The target is a bacterial thioredoxin-dependent peroxiredoxin.

Target sequence: MNKLKIGDLAPYFSLLNQHNEQISLQDFQGKKVLVYFYPKALTPGCTTQACQLRDNKTKFDNLNIIILGISPDSPSKLTNFMQKKNLNFILLSDEDHNVAEQFGVWGEKKFMGKTYNGIHRISFLIDETGKIEYIFEKFKTKDHHQVVLDYLNQ

Starting minibinder: GPALSKAEEKRVYNELRKFSRPELRKILAAAKADEKRVNELMQGAKNPLPYFKILDTLDQIRQIILRILRQ

Modelled complex:
């Protein structure tokens, strides 16, 4: 399995959003897209990460950045997440983790000696032509937004 | 936009719901494998547009299967 690298064309995908509308990556040609993956809506880390992006949405808008948050939650669970946390960006449903697999973020995790498959919190900045510009692998959920903004403002 | 029209989507749904749940899971896995292969081919292509239509169709089929499996 090939690991995505800077300069690669991002995997194509089309997923349902929190409104049951089909959203494809191609819809955003001409703008940079931040694709971030999280394991489960309304859990503490995932909520912190989403709320920080929400609170800084204007900064991303000023830089012409589209934010796509991808998780295995159903569209209805994403609707609930958006409503409960007043989220202001696009959430996409990847119930069979197909898109996470394509991006190489679905994989083995270990906890207390047990092995299971899950979402690794990795984010991808996709440029205006659909190519991977940068990969964010090192961040805490509370500072993910700032790590991305620091990259964008340098 | 979607590669399948609403009428085509309805026809595909009606055909897929005739399959058992284990059969649907096998079809889903095959569609995921096909999507991975097509994305890999697209990496080397000069023109990605033909691949987008194939991938969009595969995504629509997967969404229909997932809808049935949720029922």
């Amino acid at each position: 399995m090939n690991k995505l690298k800077i300069g690669d064309l991002a995997p194509y995908f089309s997923l349902l959003n929190q409104h049951n509308e089909q959203i494809s990556l191609q819809d955003f040609q001409g703008k940079k897209v931040l694709v971030y993956f999280y394991p489960k809506a309304l859990t503490p880390g995932c909520t912190t990460q989403a709320c920080q992006l929400r609170d800084n949405k204007t900064k991303f808008d000023n830089l012409n950045i589209i934010i796509l948050g991808i998780s295995p939650d159903s569209p209805s669970k994403l609707t609930n997440f958006m409503q409960k946390k007043n989220l202001n960006f696009i959430l996409l449903s990847d119930e069979d983790h197909n898109v996470a697999e394509q991006f190489g973020v679905w994989g083995e995790k270990k906890f207390m000696g047990k092995t299971y498959n899950g979402i690794h919190r990795i984010s991808f900045l996709i440029d205006e032509t659909g190519k991977i510009e940068y990969i964010f692998e090192k961040f805490k959920t509370k500072d993910h937004h700032q790590v991305v903004l620091d990259y964008l403002n340098q | 936009g979607p590669a399948l029209s609403k009428a085509e989507e309805k026809r595909v749904y009606n055909e897929l719901r005739k399959f058992s749940r284990p059969e649907l899971r096998k079809i889903l896995a095959a569609a995921k494998a096909d999507e991975k292969r097509v994305n890999e081919l697209m990496q080397g292509a000069k023109n990605p547009l033909p691949y987008f239509k194939i991938l969009d169709t595969l995504d629509q089929i997967r969404q229909i299967i997932l809808r049935i499996l949720r029922q």

All structures and binding outcomes here are computed predictions, and none comes from an assay.

Step 1 is Q43Y. Introduced into the binder, it gives a predicted affinity that is severely compromised. Q43, on helix 2, rests against the target's L9 and hydrogen-bonds to its backbone. With tyrosine there, no reliable complex is predicted, perhaps because the rigid ring cannot reach that backbone as a flexible amide does. The starting design remains the template, meaning the best design so far, on which each step builds.

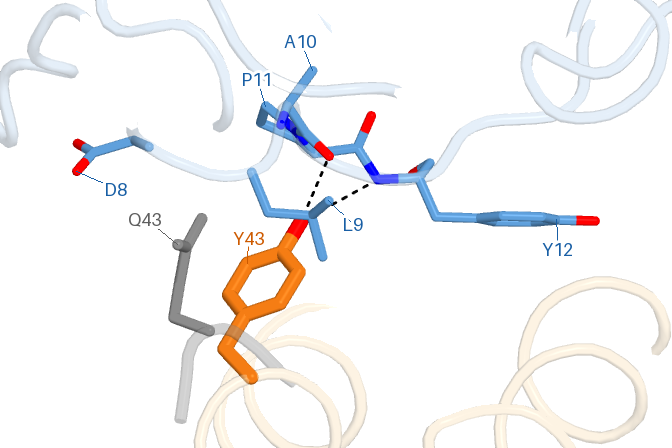
Q43Y beside target residues D8 to Y12, with the old side chain in gray, the new one in orange and the target's residues in blue. These views use one predicted model apiece and draw its polar contacts as dashes; some don't hold up in repeat predictions, and the text doesn't count them.

Step 2 is K36Q+L55F+R62A, and as a result predicted affinity decreases sharply. In the template, K36 on helix 2 grazes the target's Q102. On helix 3, L55 leans on target Y12, while R62 forms a salt bridge with target D96 and lies against N98. The variant cannot be placed on the target with confidence, and this step alone cannot apportion the blame. All three substitutions are dropped.

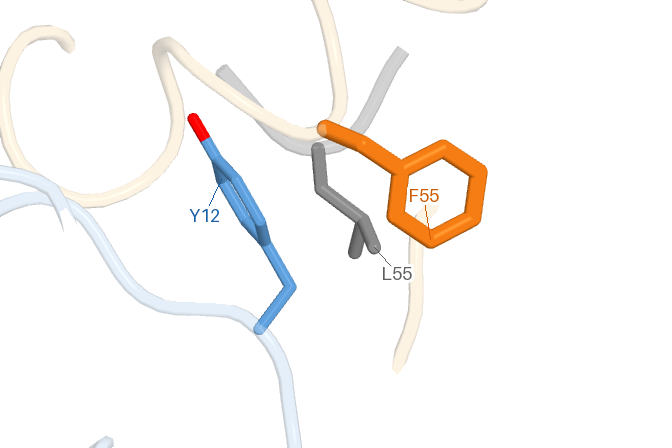
L55F near target Y12, with the variant laid onto the earlier design's pose.

Bottom line on step 3, L55Y: poorer predicted binding. The tyrosine keeps leucine's contact with target Y12, reaches F13 and hydrogen-bonds to Q102, and the binder's N39 also settles against Y12. However, binder M42 leaves target L9, and binder D59 loses its packing and backbone hydrogen bond with target S14. The larger ring seems to gain its contacts by shifting the surrounding interface, and the template keeps L55.

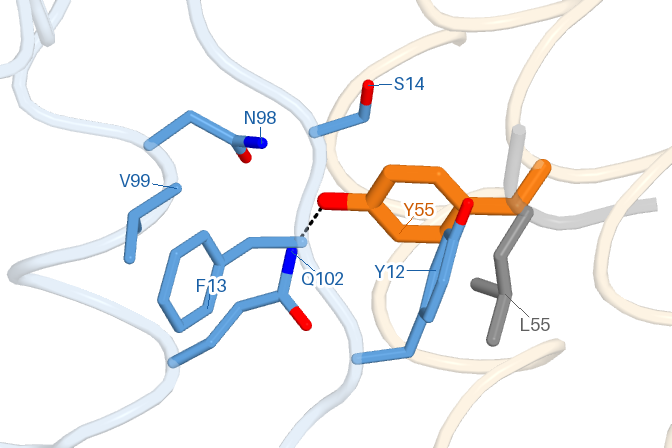
L55Y among target residues Y12, F13, S14, N98, V99 and Q102.

Introduced into helix 3 in step 4, Q60I gives a modelled affinity that is essentially conserved. Glutamine and isoleucine both only brush the target's Q22, so there is probably little to gain or lose by trading polarity for hydrophobicity here. Q60 stays.

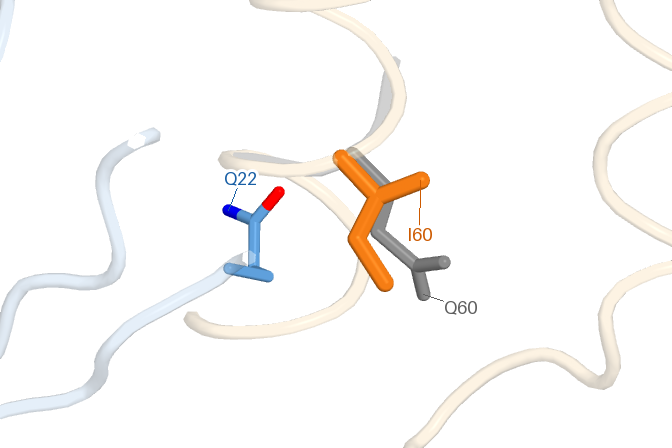
Q60I next to target Q22.

As a result of R62Q in step 5, computed affinity decreases steeply. This time the arginine is replaced on its own, and that is enough to leave the binder without a dependable binding mode. Glutamine is shorter and neutral, so the likely cost is the salt bridge to target D96, perhaps along with the packing against N98. The template keeps R62.

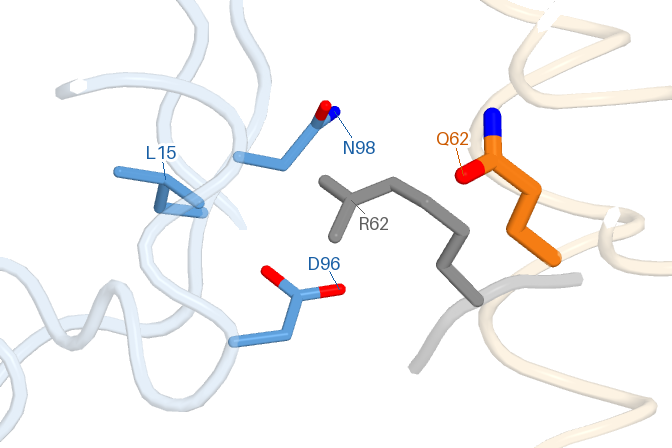
R62Q with target residues L15, D96 and N98.

Bottom line on step 6, N39Y: much poorer predicted binding. From helix 2, N39 sits against the target's P11 and hydrogen-bonds to the backbone of Y12. The variant yields no trustworthy structure of the complex to inspect. Still, a short side chain bonded to backbone implies a close approach, which may leave no room for a ring. N39 is retained.

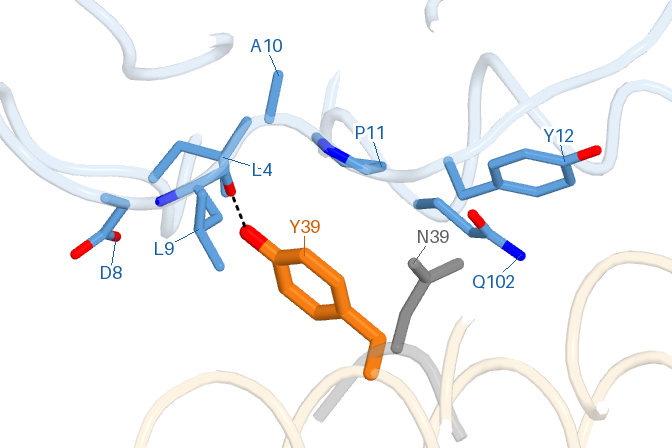
N39Y with target residues L4, D8 to Y12, and Q102.

Introduced together in step 7, K32R+L55V+D56G give a predicted affinity that is greatly improved. On helix 2, R32 preserves the lysine's hydrogen bond to the target's D96 backbone, its salt bridge with E101 and its contact with N98. It also adds a salt bridge with D96, as suits a broad guanidinium group between acidic side chains. On helix 3, V55 still meets target Y12, whereas G56 gives up the aspartate's hydrogen bond and packing with that ring and only skims Y12 and S14.

Elsewhere, the binder's G1 backbone gains a hydrogen bond to target D27, binder P2 meets target Q22, and binder E35 bonds to target Q102, while binder Q63 stops packing against target L16. Better charge pairing and less crowding around Y12 are both plausible causes, but no substitution is isolated, so none gets individual credit. This variant becomes the template.

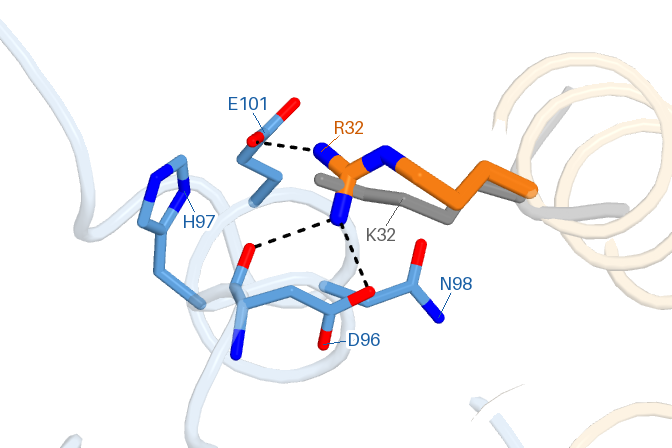
K32R with target residues D96, H97, N98 and E101.

With E23T in step 8, predicted affinity holds. This helix 2 position has no lasting contact with the target as either glutamate or threonine, which fits the lack of effect. The substitution is not carried forward.

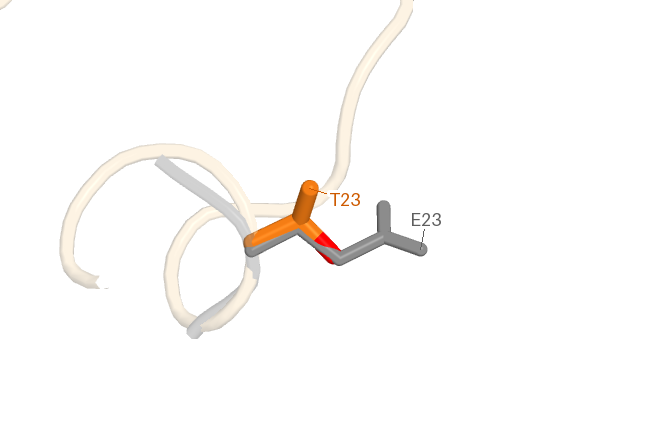
E23T, with no target residue close enough to be drawn.

Bottom line on step 9, M42A: improved predicted binding. In the current template, M42 on helix 2 lies against the target's L9 and Y12, whereas alanine hardly reaches L9. Other binder residues take up the surface: N39 packs against target Y12, Q43 against target D8, and F52 against target L9 while leaving Q26. Removing the long side chain may let these neighbours sit closer. A42 joins the template.

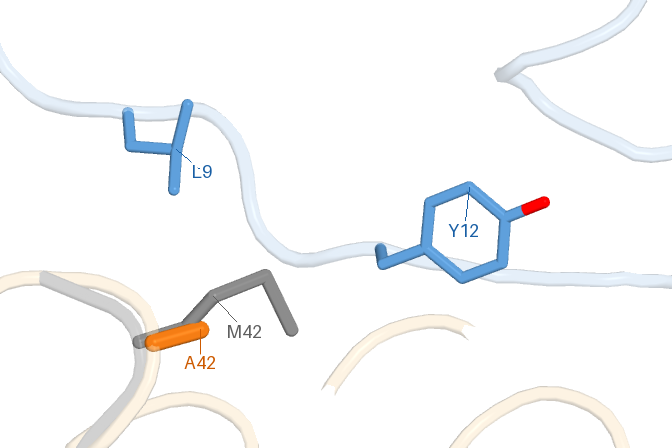
M42A beside target residues L9 and Y12.

Introduced into the binder in step 10, R62Y gives a computed affinity that is badly compromised. Tyrosine can hydrogen-bond to the target's D96, but the salt bridge and the packing against N98 are gone. The binder's R32 also loses its bond to the D96 backbone and its salt bridge with target E101, and binder G1 lets go of target S24, although binder Q63 regains packing with target L16. Taken with R62Q, this suggests that a neutral polar group cannot stand in for arginine's charge and reach. R62 stays.

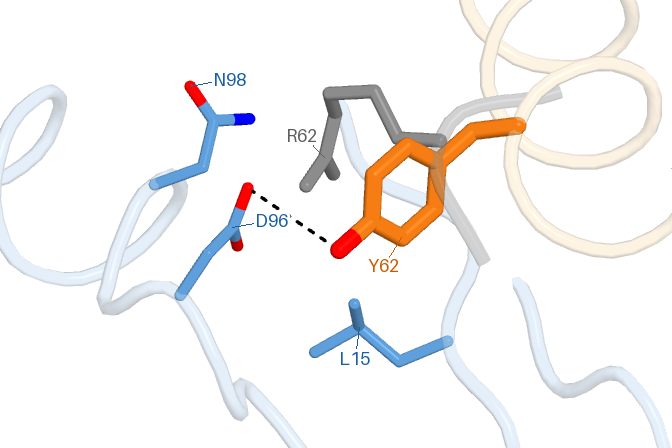
R62Y with target residues L15, D96 and N98.

As a result of E35S in step 11, predicted affinity increases. Serine at this helix 2 position hydrogen-bonds to the target's N98 and Q102, just as glutamate does, and the binder's Q63 recovers its packing against target L16. A reasonable reading is that serine serves the same partners without bringing a negative charge toward the target's acidic D96 and E101. S35 is carried into the template.

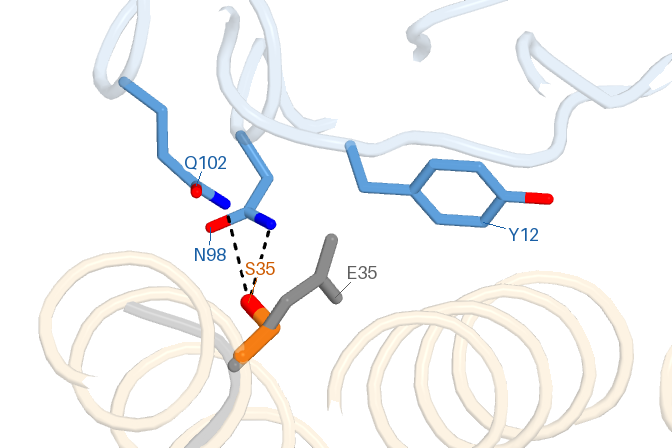
E35S with target residues Y12, N98 and Q102.

Bottom line on step 12, F52Y: predicted binding is about the same. Either ring, projecting from helix 3, rests on the target's L9 and Y12, and the added hydroxyl finds no hydrogen-bond partner on the target. The ring itself appears to do the work, and the template keeps F52.

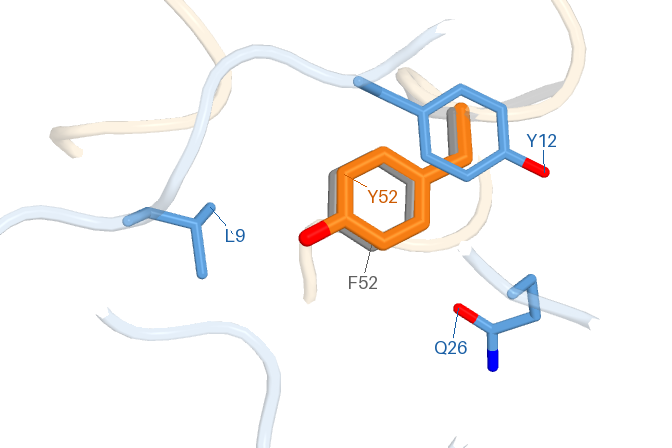
F52Y near target residues L9, Y12 and Q26.

Introduced into helix 3 in step 13, G56N+Q63M+L66M give a modelled affinity that is heavily compromised. Where glycine makes only glancing contact, N56 packs against target Y12 and hydrogen-bonds to S14 and Q22. M63 spreads over the target's S14, L15, L16 and Q22, but lacks glutamine's hydrogen bonds to the S14 and L16 backbone. M66 touches target D96 as leucine does. Covering backbone polar groups without bonding to them could be costly, as could refilling position 56, but the effects cannot be separated. None of the three is kept.

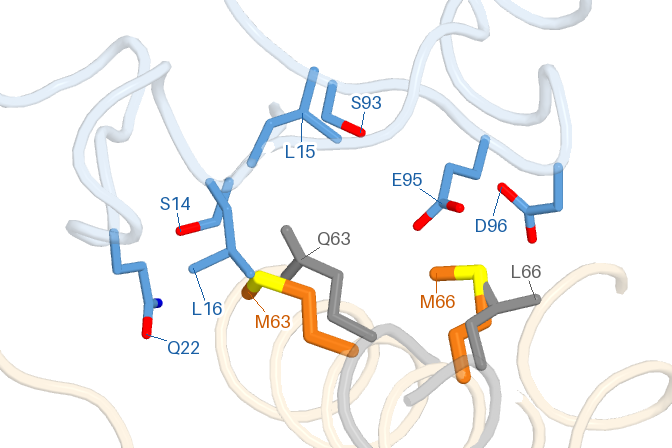
Q63M+L66M with target residues S14, L15, L16, Q22, S93, E95 and D96.

As a result of N39W in step 14, predicted affinity decreases by a wide margin. Tryptophan lies against the target's A10 and P11, but forfeits the packing with Y12 and the hydrogen bonds that asparagine makes in this template to the Y12 backbone and Q102. Binder S35 also loses its bonds to target N98 and Q102, and binder Q43 leaves target D8. A new bond from binder Q63 to target Q22 does not make up for this. As with N39Y, a bulky ring seems unsuited to a tight polar site, so N39 stays.

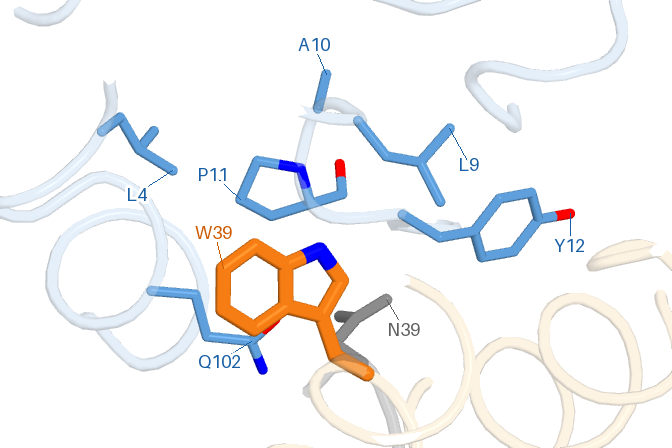
N39W with target residues L4, L9, A10, P11, Y12 and Q102.

Bottom line on step 15, G1Q: computed binding is essentially unaffected. In the binder's N-terminal loop, the G1 backbone hydrogen-bonds to the target's S24 and D27, while Q1 only grazes D27. The lost bonds would suggest a penalty, so the contacts do not explain this result. The template is unchanged.

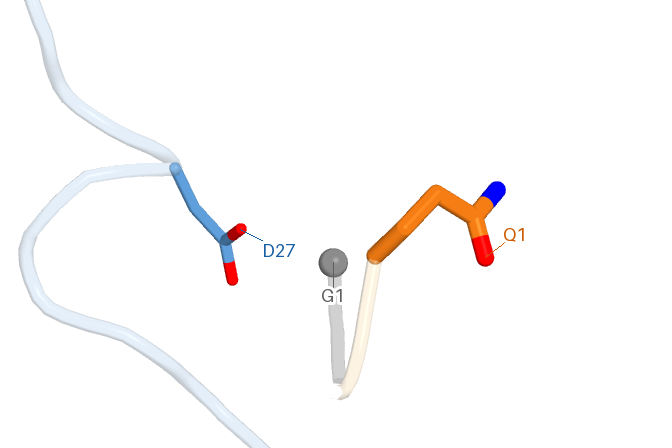
G1Q next to target D27.

Introduced at the same position in step 16, G1R gives a predicted affinity that is roughly conserved. R1 keeps the backbone hydrogen bond to target D27, loses the one to S24 and forms no salt bridge. Together with G1Q, this suggests that the terminus contributes little, perhaps because it is mobile. G1 stays.

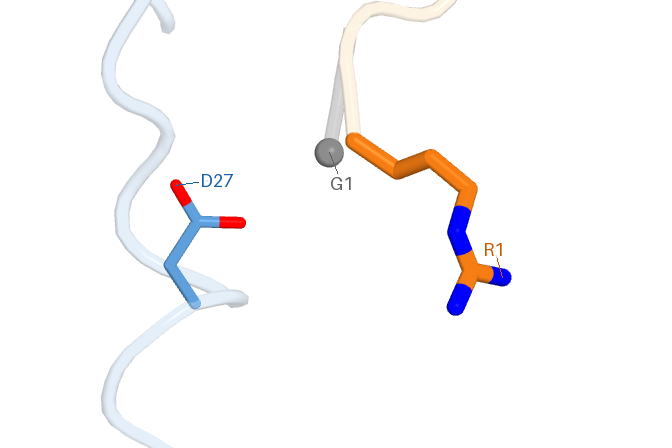
G1R next to target D27.

The best design overall is the template from step 11, which carries K32R+E35S+M42A+L55V+D56G. It is predicted to bind far better than the start, and its interface is modelled with confidence.

Final sequence: GPALSKAEEKRVYNELRKFSRPELRKILAAARADSKRVNELAQGAKNPLPYFKIVGTLDQIRQIILRILRQ

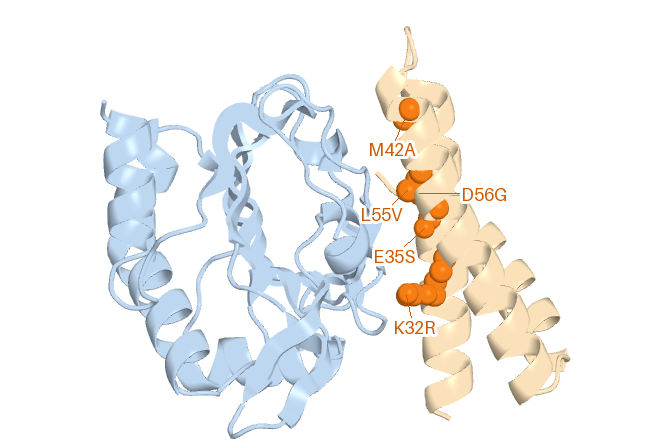
The whole final complex, with the target in pale blue, the binder in pale orange and the side chains that differ from the start as orange spheres.

For this target, the predictions favor positive charge facing its acidic E95, D96 and E101. The strongest case is the binder's R62, since every variant replacing it fares far worse. Binder R32, K36 and R70 also form modelled salt bridges there, though none is tested alone. Nearby, at binder position 35, a small neutral hydrogen-bonding residue is preferred to glutamate.

Along the target's stretch from L9 to L16, the predictions favor amides that bond to exposed backbone: binder N39, Q43 and, less certainly, Q63, with D59 making a similar bond. Over the target's L9 and Y12, phenylalanine and tyrosine serve about equally at binder position 52, with small side chains around them. The case for alanine at 42 is direct, while valine at 55 and glycine at 56 are supported only as part of a combination. Binder positions 1, 23 and 60 tolerate the substitutions tried. The changes to avoid are aromatic rings at 39, 43 and 55, loss of the arginine at 62, and extra packing that comes at the cost of hydrogen bonds to the target's backbone.